Designing a small binder for ribosomal protein uS11

How can a small helical protein hold on to a surface that is partly oily and partly charged? The site on small ribosomal subunit protein uS11 from Holosporaceae mixes aromatic and aliphatic side chains with lysines and small polar groups. A binder must cover the former without burying the latter unpaired.

Target sequence: MSKKKRVGVKKKSVHKSGKVYIKATSNNTIMTLVSNETKQVIAWCSPGVVNIKGSRKSTPYAAQTAANKLSEKMHEFGMVEVDIVLVGLGSGRDSAMKAIQGNGFRINSVEDRTSFPHNGCKLPRRPRV

Starting binder, 63 residues: SPEERALRRMLSLIFEIEDEEDLEDEFNLALELYREIGFSEESLEKAREIFRAYMEALERRRQ

In silico complex, binder last:
């Protein structure tokens, strides 16, 4: 009888599945969200966006905070399944991934796309005399 | 275009960062990530032009 809130003709942003790219360097951890349905980037977040500055951007806390902010937008899109793409080996990469999982998303896959110049082995760097 | 829309959205968030010292580093890292996603160099160059214009305007306002 009573009509509370009917959204019958409004185009809703329905992105049930997405891919989170997490780029973690020694200085920062940034992330963006790509919809698997449209293949378009639909959200962005980073420690800078949550006003974490300088060397603190590389911390696990900074990555967690940015991931929680991104997760809010993912919920607004109705997202339930998430693929994670990891780029880089910065200290925030695990924390960002765990924060996304802690926000209730189903992690469907994790892909490590860290710069892969030519193979799975990298040569050690050693100081020279 | 969808790439331009995504880049403009990213730029609007970067421009909200309070510490202006971090803006260039944040922007450069974002471009690297978007290139890895597959954004065209033309789209990335347009984003650079917008960012550079913003930074120039910001420097003038600091006068």
């Amino acid at each position: 009888m009573s009509k509370k809130k009917r959204v019958g003709v409004k185009k809703k942003s329905v992105h049930k599945s997405g891919k989170v790219y997490i780029k973690a360097t020694s200085n920062n951890t940034i992330m963006t969200l790509v919809s698997n349905e449209t293949k378009q980037v639909i959200a962005w977040c980073s420690p800078g966006v949550v006003n974490i500055k300088g060397s603190r951007k590389s911390t696990p806390y900074a990555a967690q905070t940015a991931a929680n902010k991104l997760s809010e937008k993912m919920h607004e899109f109705g997202m339930v399944e998430v693929d994670i793409v990891l780029v880089g080996l910065g200290s925030g990469r695990d924390s960002a991934m765990k924060a996304i999982q802690g926000n209730g998303f189903r992690i469907n896959s994790v892909e490590d796309r860290t710069s892969f110049p030519h193979n799975g082995c990298k040569l050690p760097r050693r100081p020279r005399v | 275009s969808p790439e331009e829309r995504a880049l403009r959205r990213m730029l609007s968030l970067i421009f909200e960062i309070e510490d202006e010292e971090d803006l260039e580093d944040e922007f450069n890292l974002a471009l690297e990530l978007y290139r890895e996603i597959g954004f065209s160099e033309e789209s990335l160059e347009k984003a650079r032009e917008i960012f550079r214009a913003y930074m120039e305007a910001l420097e003038r306002r600091r006068q």

All structures and binding changes here come from computer prediction, and none is measured. Each candidate is made from the running best, initially the starting binder, and compared with it. Substitutions are always in the binder, and target residues are marked as such.

What happens with A to Y at position 6 and D to F at position 19? A6 rests against target V41, and D19 against target K53.

Prediction: The candidate ranks lower and is set aside. It has no reliable pose, so contacts cannot show which aromatic ring is responsible.

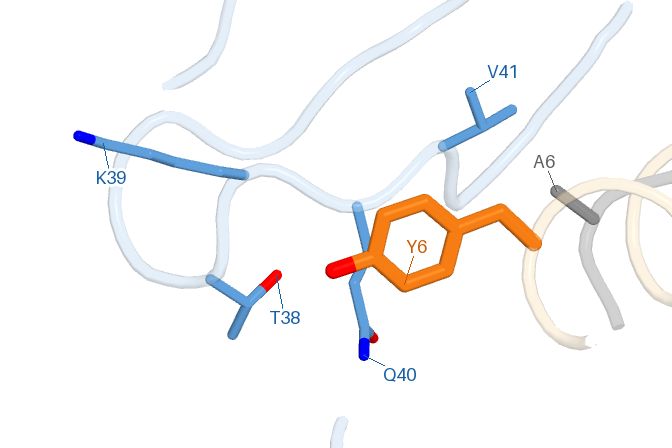
A to Y at position 6 near target Q40 and V41, with the old side chain gray, the new one orange and target residues blue. Each close-up shows one of several predicted models, with close polar atoms joined by dashes; the text follows the consensus of the predictions, so the two can differ.

What about I to L at position 14 with Y to M at position 34? I14 grazes target W44, while Y34 lies against target T32 and W44.

Prediction: Predicted affinity is lower, and neither substitution is kept. L14 settles against the tryptophan, but M34 makes no lasting contact, and binder E32 loses its salt bridge to target K23. The tyrosine ring probably supplies packing that methionine cannot.

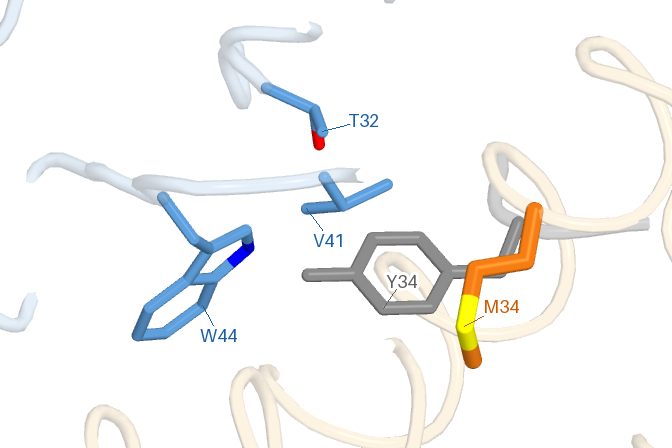
Y to M at position 34, with target T32, V41 and W44.

How do R to K at position 9, D to R at position 19 and L to I at position 29 fare? R9 hydrogen-bonds to the backbone of target V41, D19 touches target K53, and L29 covers target K23, T25, N28 and I30.

Prediction: The set is predicted to destabilize the complex greatly and is dropped. No dependable pose emerges, leaving the cause open.

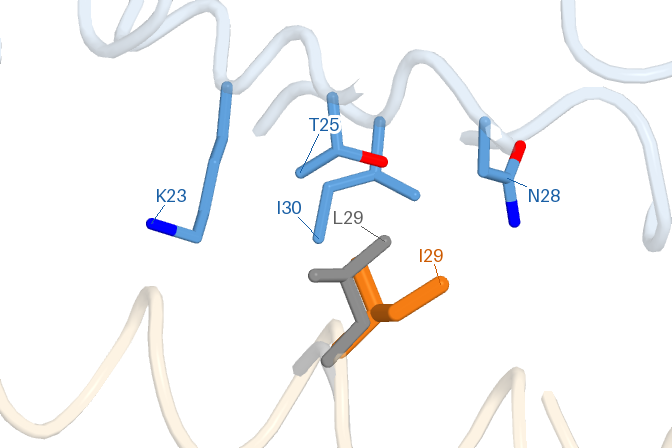
L to I at position 29, overlaid on the earlier pose, with target K23, T25, N28 and I30.

What follows from I to V at position 14 and E to D at position 26? I14 brushes target W44. E26 hydrogen-bonds to target N28 and S46 and forms a salt bridge with target K57.

Prediction: Predicted affinity is essentially unchanged, so the running best stands. D26 keeps those partners and adds target W44 and the G48 backbone, while V14 also meets the tryptophan. The shorter acid appears able to do the same job.

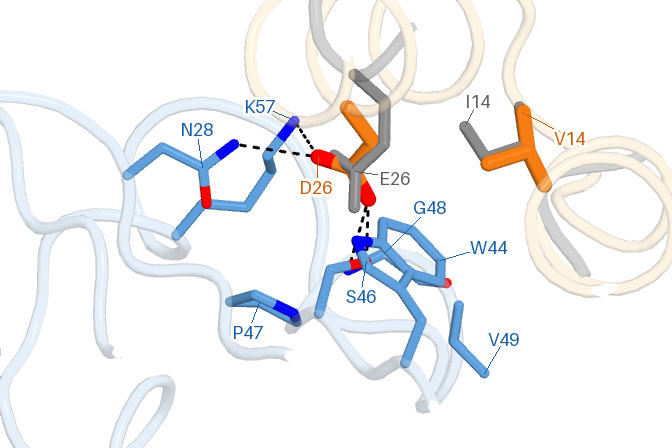
E to D at position 26 and I to V at position 14, with target N28, W44, S46 and K57.

What do E to L at position 18 and F to S at position 39 do? E18 forms a salt bridge with target K53, and F39 leans on target V41.

Prediction: This candidate ranks far lower and is discarded. No trustworthy pose is found, though removing a charge pair or a nonpolar ring could each be costly.

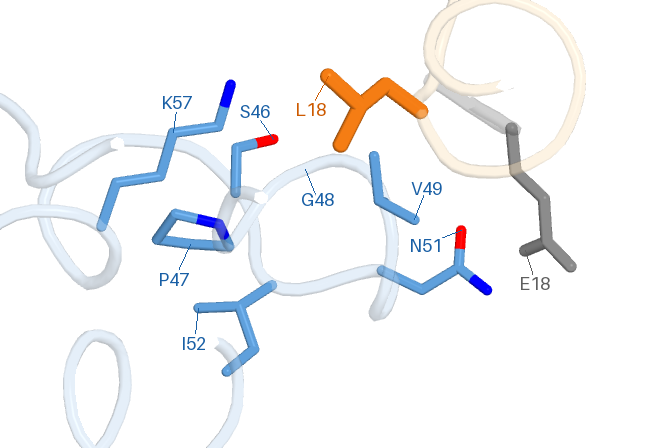
E to L at position 18, overlaid on the earlier pose, with target G48, V49 and K57.

What if E to D at position 26 comes with A to G at position 30? E26 engages target N28, S46 and K57, and A30 sits against target W44.

Prediction: Predicted affinity is much higher, and this becomes the running best. D26 retains the hydrogen bonds but not the salt bridge, and G30 only skims target I30 and W44. Binder R9 gains target I42, I14 packs against target W44, and D22 bonds to the backbone of target G54. Removing the methyl group may let the helix seat more closely. The earlier neutral result with D26 points toward glycine, but neither substitution is tested alone.

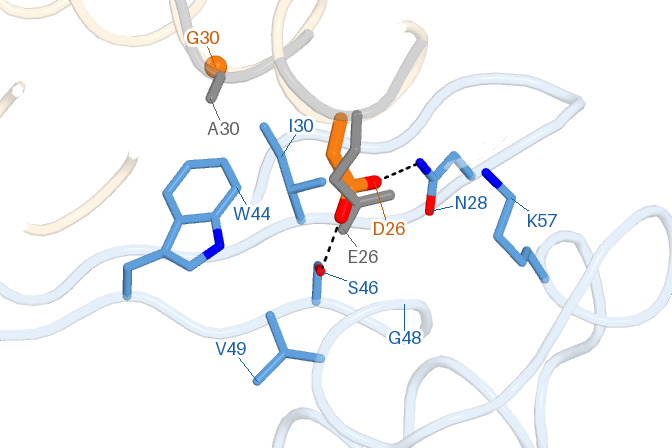
E to D at position 26 and A to G at position 30, with target N28, I30, W44 and S46.

How about L to M at position 29, S to N at position 43 and E to R at position 59? L29 now touches target T25, N28 and I30, while the other two make no sustained target contact.

Prediction: The trio is predicted to stabilize the complex and is carried forward. M29 also reaches target K23, plausibly because its long, flexible chain can follow the surface. N43 and R59 remain out of contact, though indirect contributions are possible.

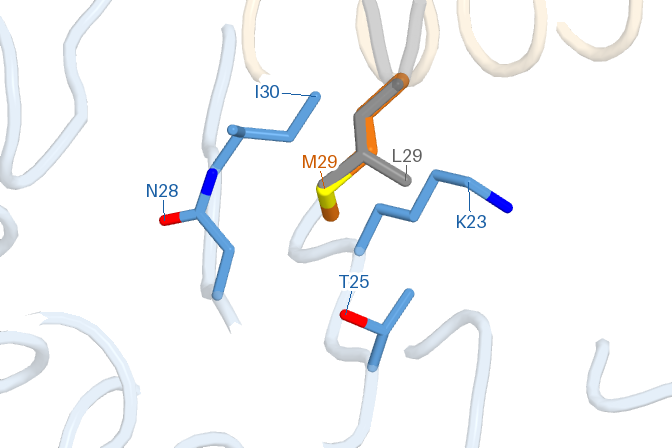
L to M at position 29, with target K23, T25, N28 and I30.

What comes of I to Q at position 17 and D to N at position 25? I17 lies on target G48. D25 hydrogen-bonds to target N28 and pairs with target K57.

Prediction: The candidate ranks higher and takes over as the running best. Q17 stays on target G48 and adds a hydrogen bond to target K57. N25 keeps its hydrogen bond, and binder D26 now forms the salt bridge in its place, while binder E18 loses its own to target K53. Neutral amides may suit a spot already rich in binder acids.

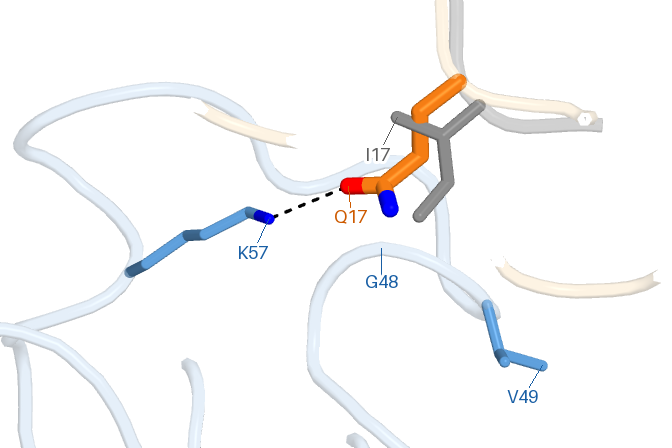
I to Q at position 17, with target G48, V49 and K57.

What is the effect of R to F at position 9, E to W at position 32 and L to W at position 33? R9 contacts target V41 and I42, E32 pairs with target K23, and L33 nestles among target Y21, K23, I30 and T32.

Prediction: Predicted affinity is much lower, and the set is rejected. The pose is uncertain, so crowding and lost polar bonds are only possible explanations.

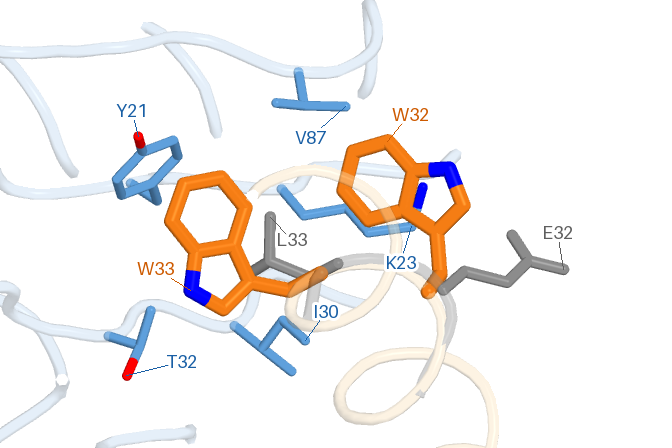
L to W at position 33 and E to W at position 32, overlaid on the earlier pose, with target Y21, K23 and I30.

Where do P to Q at position 2 and F to Y at position 39 lead? P2 touches target Q40, and F39 touches target V41.

Prediction: The pair ranks far lower and is not kept. Both contacts survive, and Q2 adds a hydrogen bond, but binder A6 and R9 lose their hold on target V41 and I42. The first helix seems to be displaced, by either substitution or both.

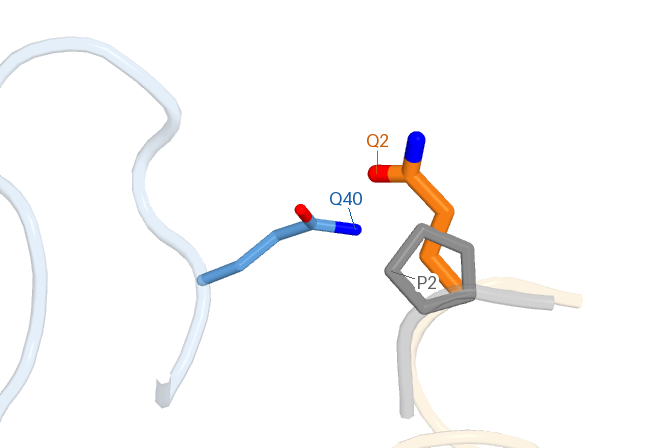
P to Q at position 2, with target Q40.

What happens with E to A at position 18 and L to I at position 33? E18 has no regular partner by now, while L33 contacts target Y21, K23, I30 and T32.

Prediction: These are predicted to destabilize the complex substantially and are dropped. I33 keeps only target Y21 and T32, the binder shifts, and its first helix loses target Q40 and V41. Branching nearer the backbone probably fits this patch poorly.

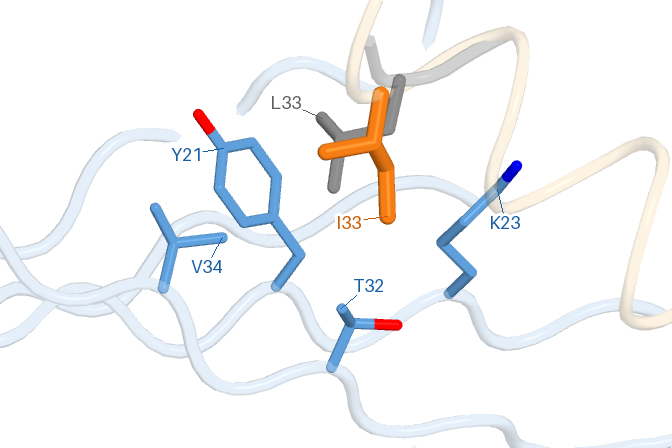
L to I at position 33, with the old binder overlaid on the new pose, near target Y21, K23, T32 and V34.

And E to K at position 32 with L to M at position 33? E32 forms the salt bridge to target K23, next to the patch L33 fills.

Prediction: Predicted affinity is lower, so the running best stays. K32 scarcely meets the target lysine, as expected for like charges. M33 trades target I30 and T32 for V87, which may also hurt.

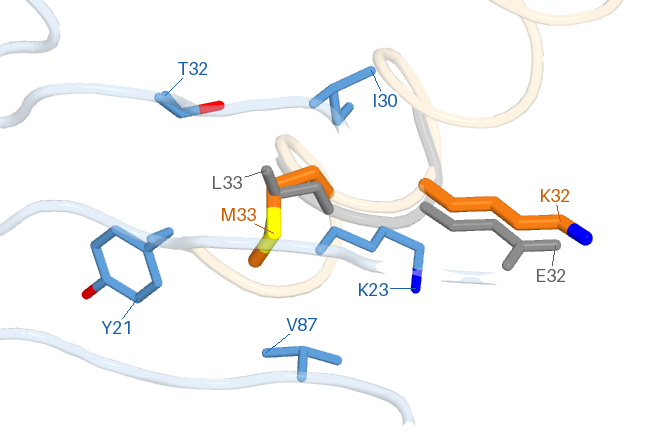
L to M at position 33 and E to K at position 32, with target Y21, K23, I30 and V87.

How do D to E at position 22 and I to M at position 37 compare? D22 bonds to the backbone of target G54 and pairs with target K57. I37 rests on target Y21.

Prediction: The candidate ranks lower and is set aside. Both keep their partners, E22 adds target K53, and M37 adds target T32 as binder L33 loses it. These contacts do not clearly explain the decline.

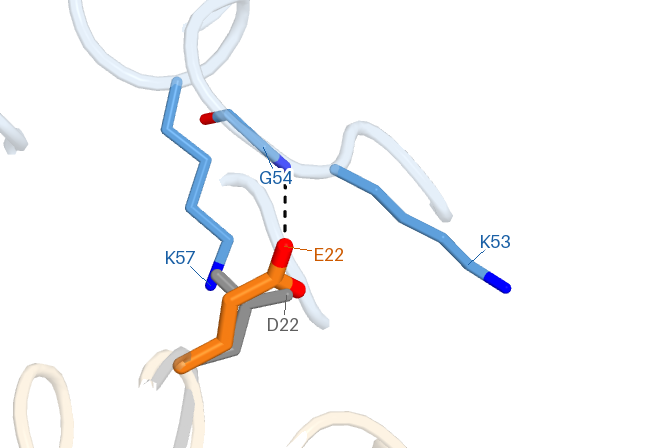
D to E at position 22, with target K53, G54 and K57.

What about E to Q at position 18, D to Q at position 22 and M to T at position 29? E18 is unengaged, D22 holds target G54 and K57, and M29 spans target K23, T25, N28 and I30.

Prediction: Predicted affinity is far lower, and none is retained. Q18 stays unengaged, Q22 merely lies against target G48 and K53, and T29 misses target T25. Lost charge pairing and shorter reach probably both matter.

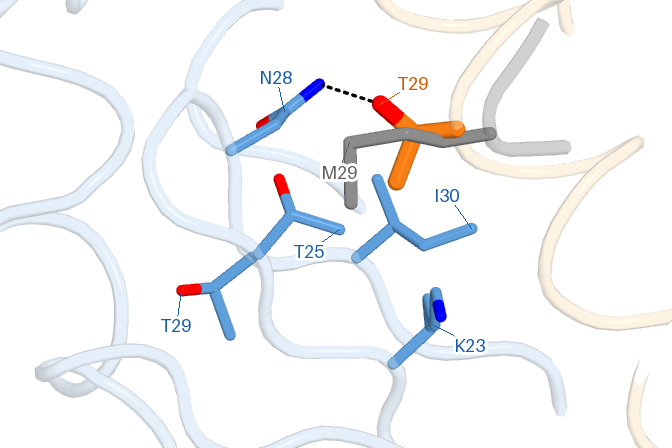
M to T at position 29, with target K23, T25, N28 and I30.

What results from M to F at position 10, E to D at position 18 and M to K at position 29? M10 sits on target W44, E18 has no stable partner, and M29 covers the patch beside target K23.

Prediction: The combination ranks much lower and is discarded. It yields no credible pose, though K29 could plausibly repel the target lysine.

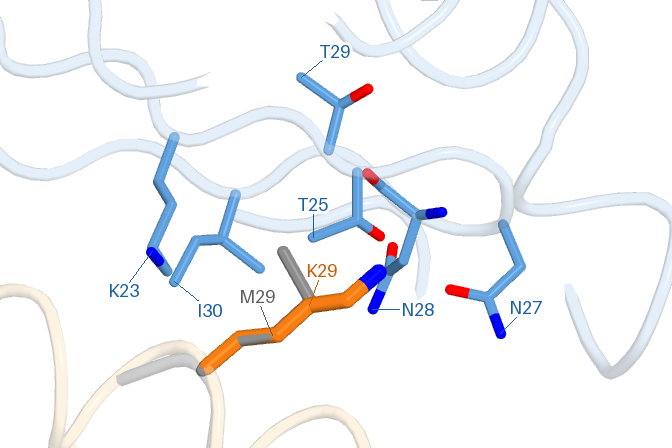
M to K at position 29, overlaid on the earlier pose, with target K23, T25, N28 and I30.

What do G to K at position 30 and L to Q at position 33 do? G30 skims target I30 and W44, and L33 packs among target Y21, K23, I30 and T32.

Prediction: The pair is predicted to destabilize the complex sharply and is not kept. K30 hydrogen-bonds to target M31 and T32, and Q33 to target Y21 and T32. However, binder M10 leaves target W44, and R9 leaves target V41 and I42. Added bulk and buried polarity may pry the first helix away.

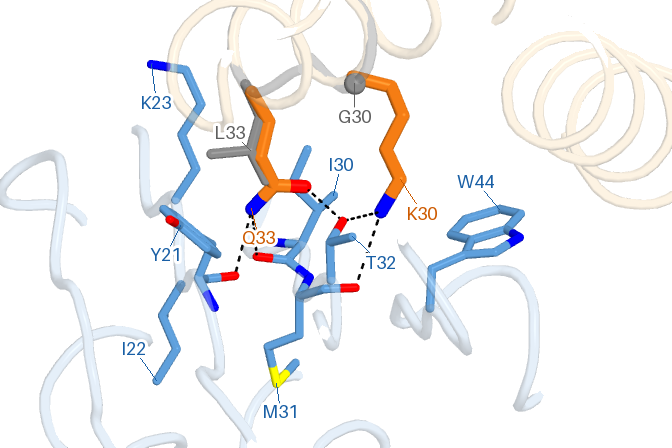
L to Q at position 33 and G to K at position 30, with target Y21, I30, T32 and W44.

The overall best is the eighth candidate, carrying Q17, N25, D26, M29, G30, N43 and R59. Its predicted affinity is far higher than the starting binder's, and its modelled interface is confident.

Final binder: SPEERALRRMLSLIFEQEDEEDLENDFNMGLELYREIGFSEENLEKAREIFRAYMEALRRRRQ

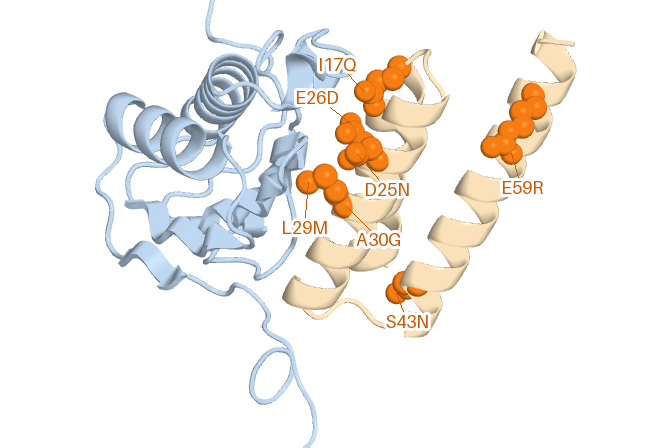
The final complex, target pale blue and binder pale orange, with side chains that differ from the start as orange spheres.

So what does this target want from a binder? The predictions favor nonpolar cover for target W44 from binder M10, L13, I14 and Y34, with tiny G30 alongside. They favor flexible methionine at position 29 and leucine at position 33 over the strands bearing target Y21, K23 and I30, flanked by I37. Binder A6, R9 and F39 hold the edge around target V41.

Charge is favored where it meets a lysine: binder D22 and D26 at target K57, and E32 at target K23. Neutral amides at binder positions 17 and 25 supply hydrogen bonds. The predictions argue against bulk at position 30, replacing L33 or Y34, positive charge facing target K23, and new contacts that come at the first helix's expense. Since substitutions are tested in groups, each single-position preference remains an inference.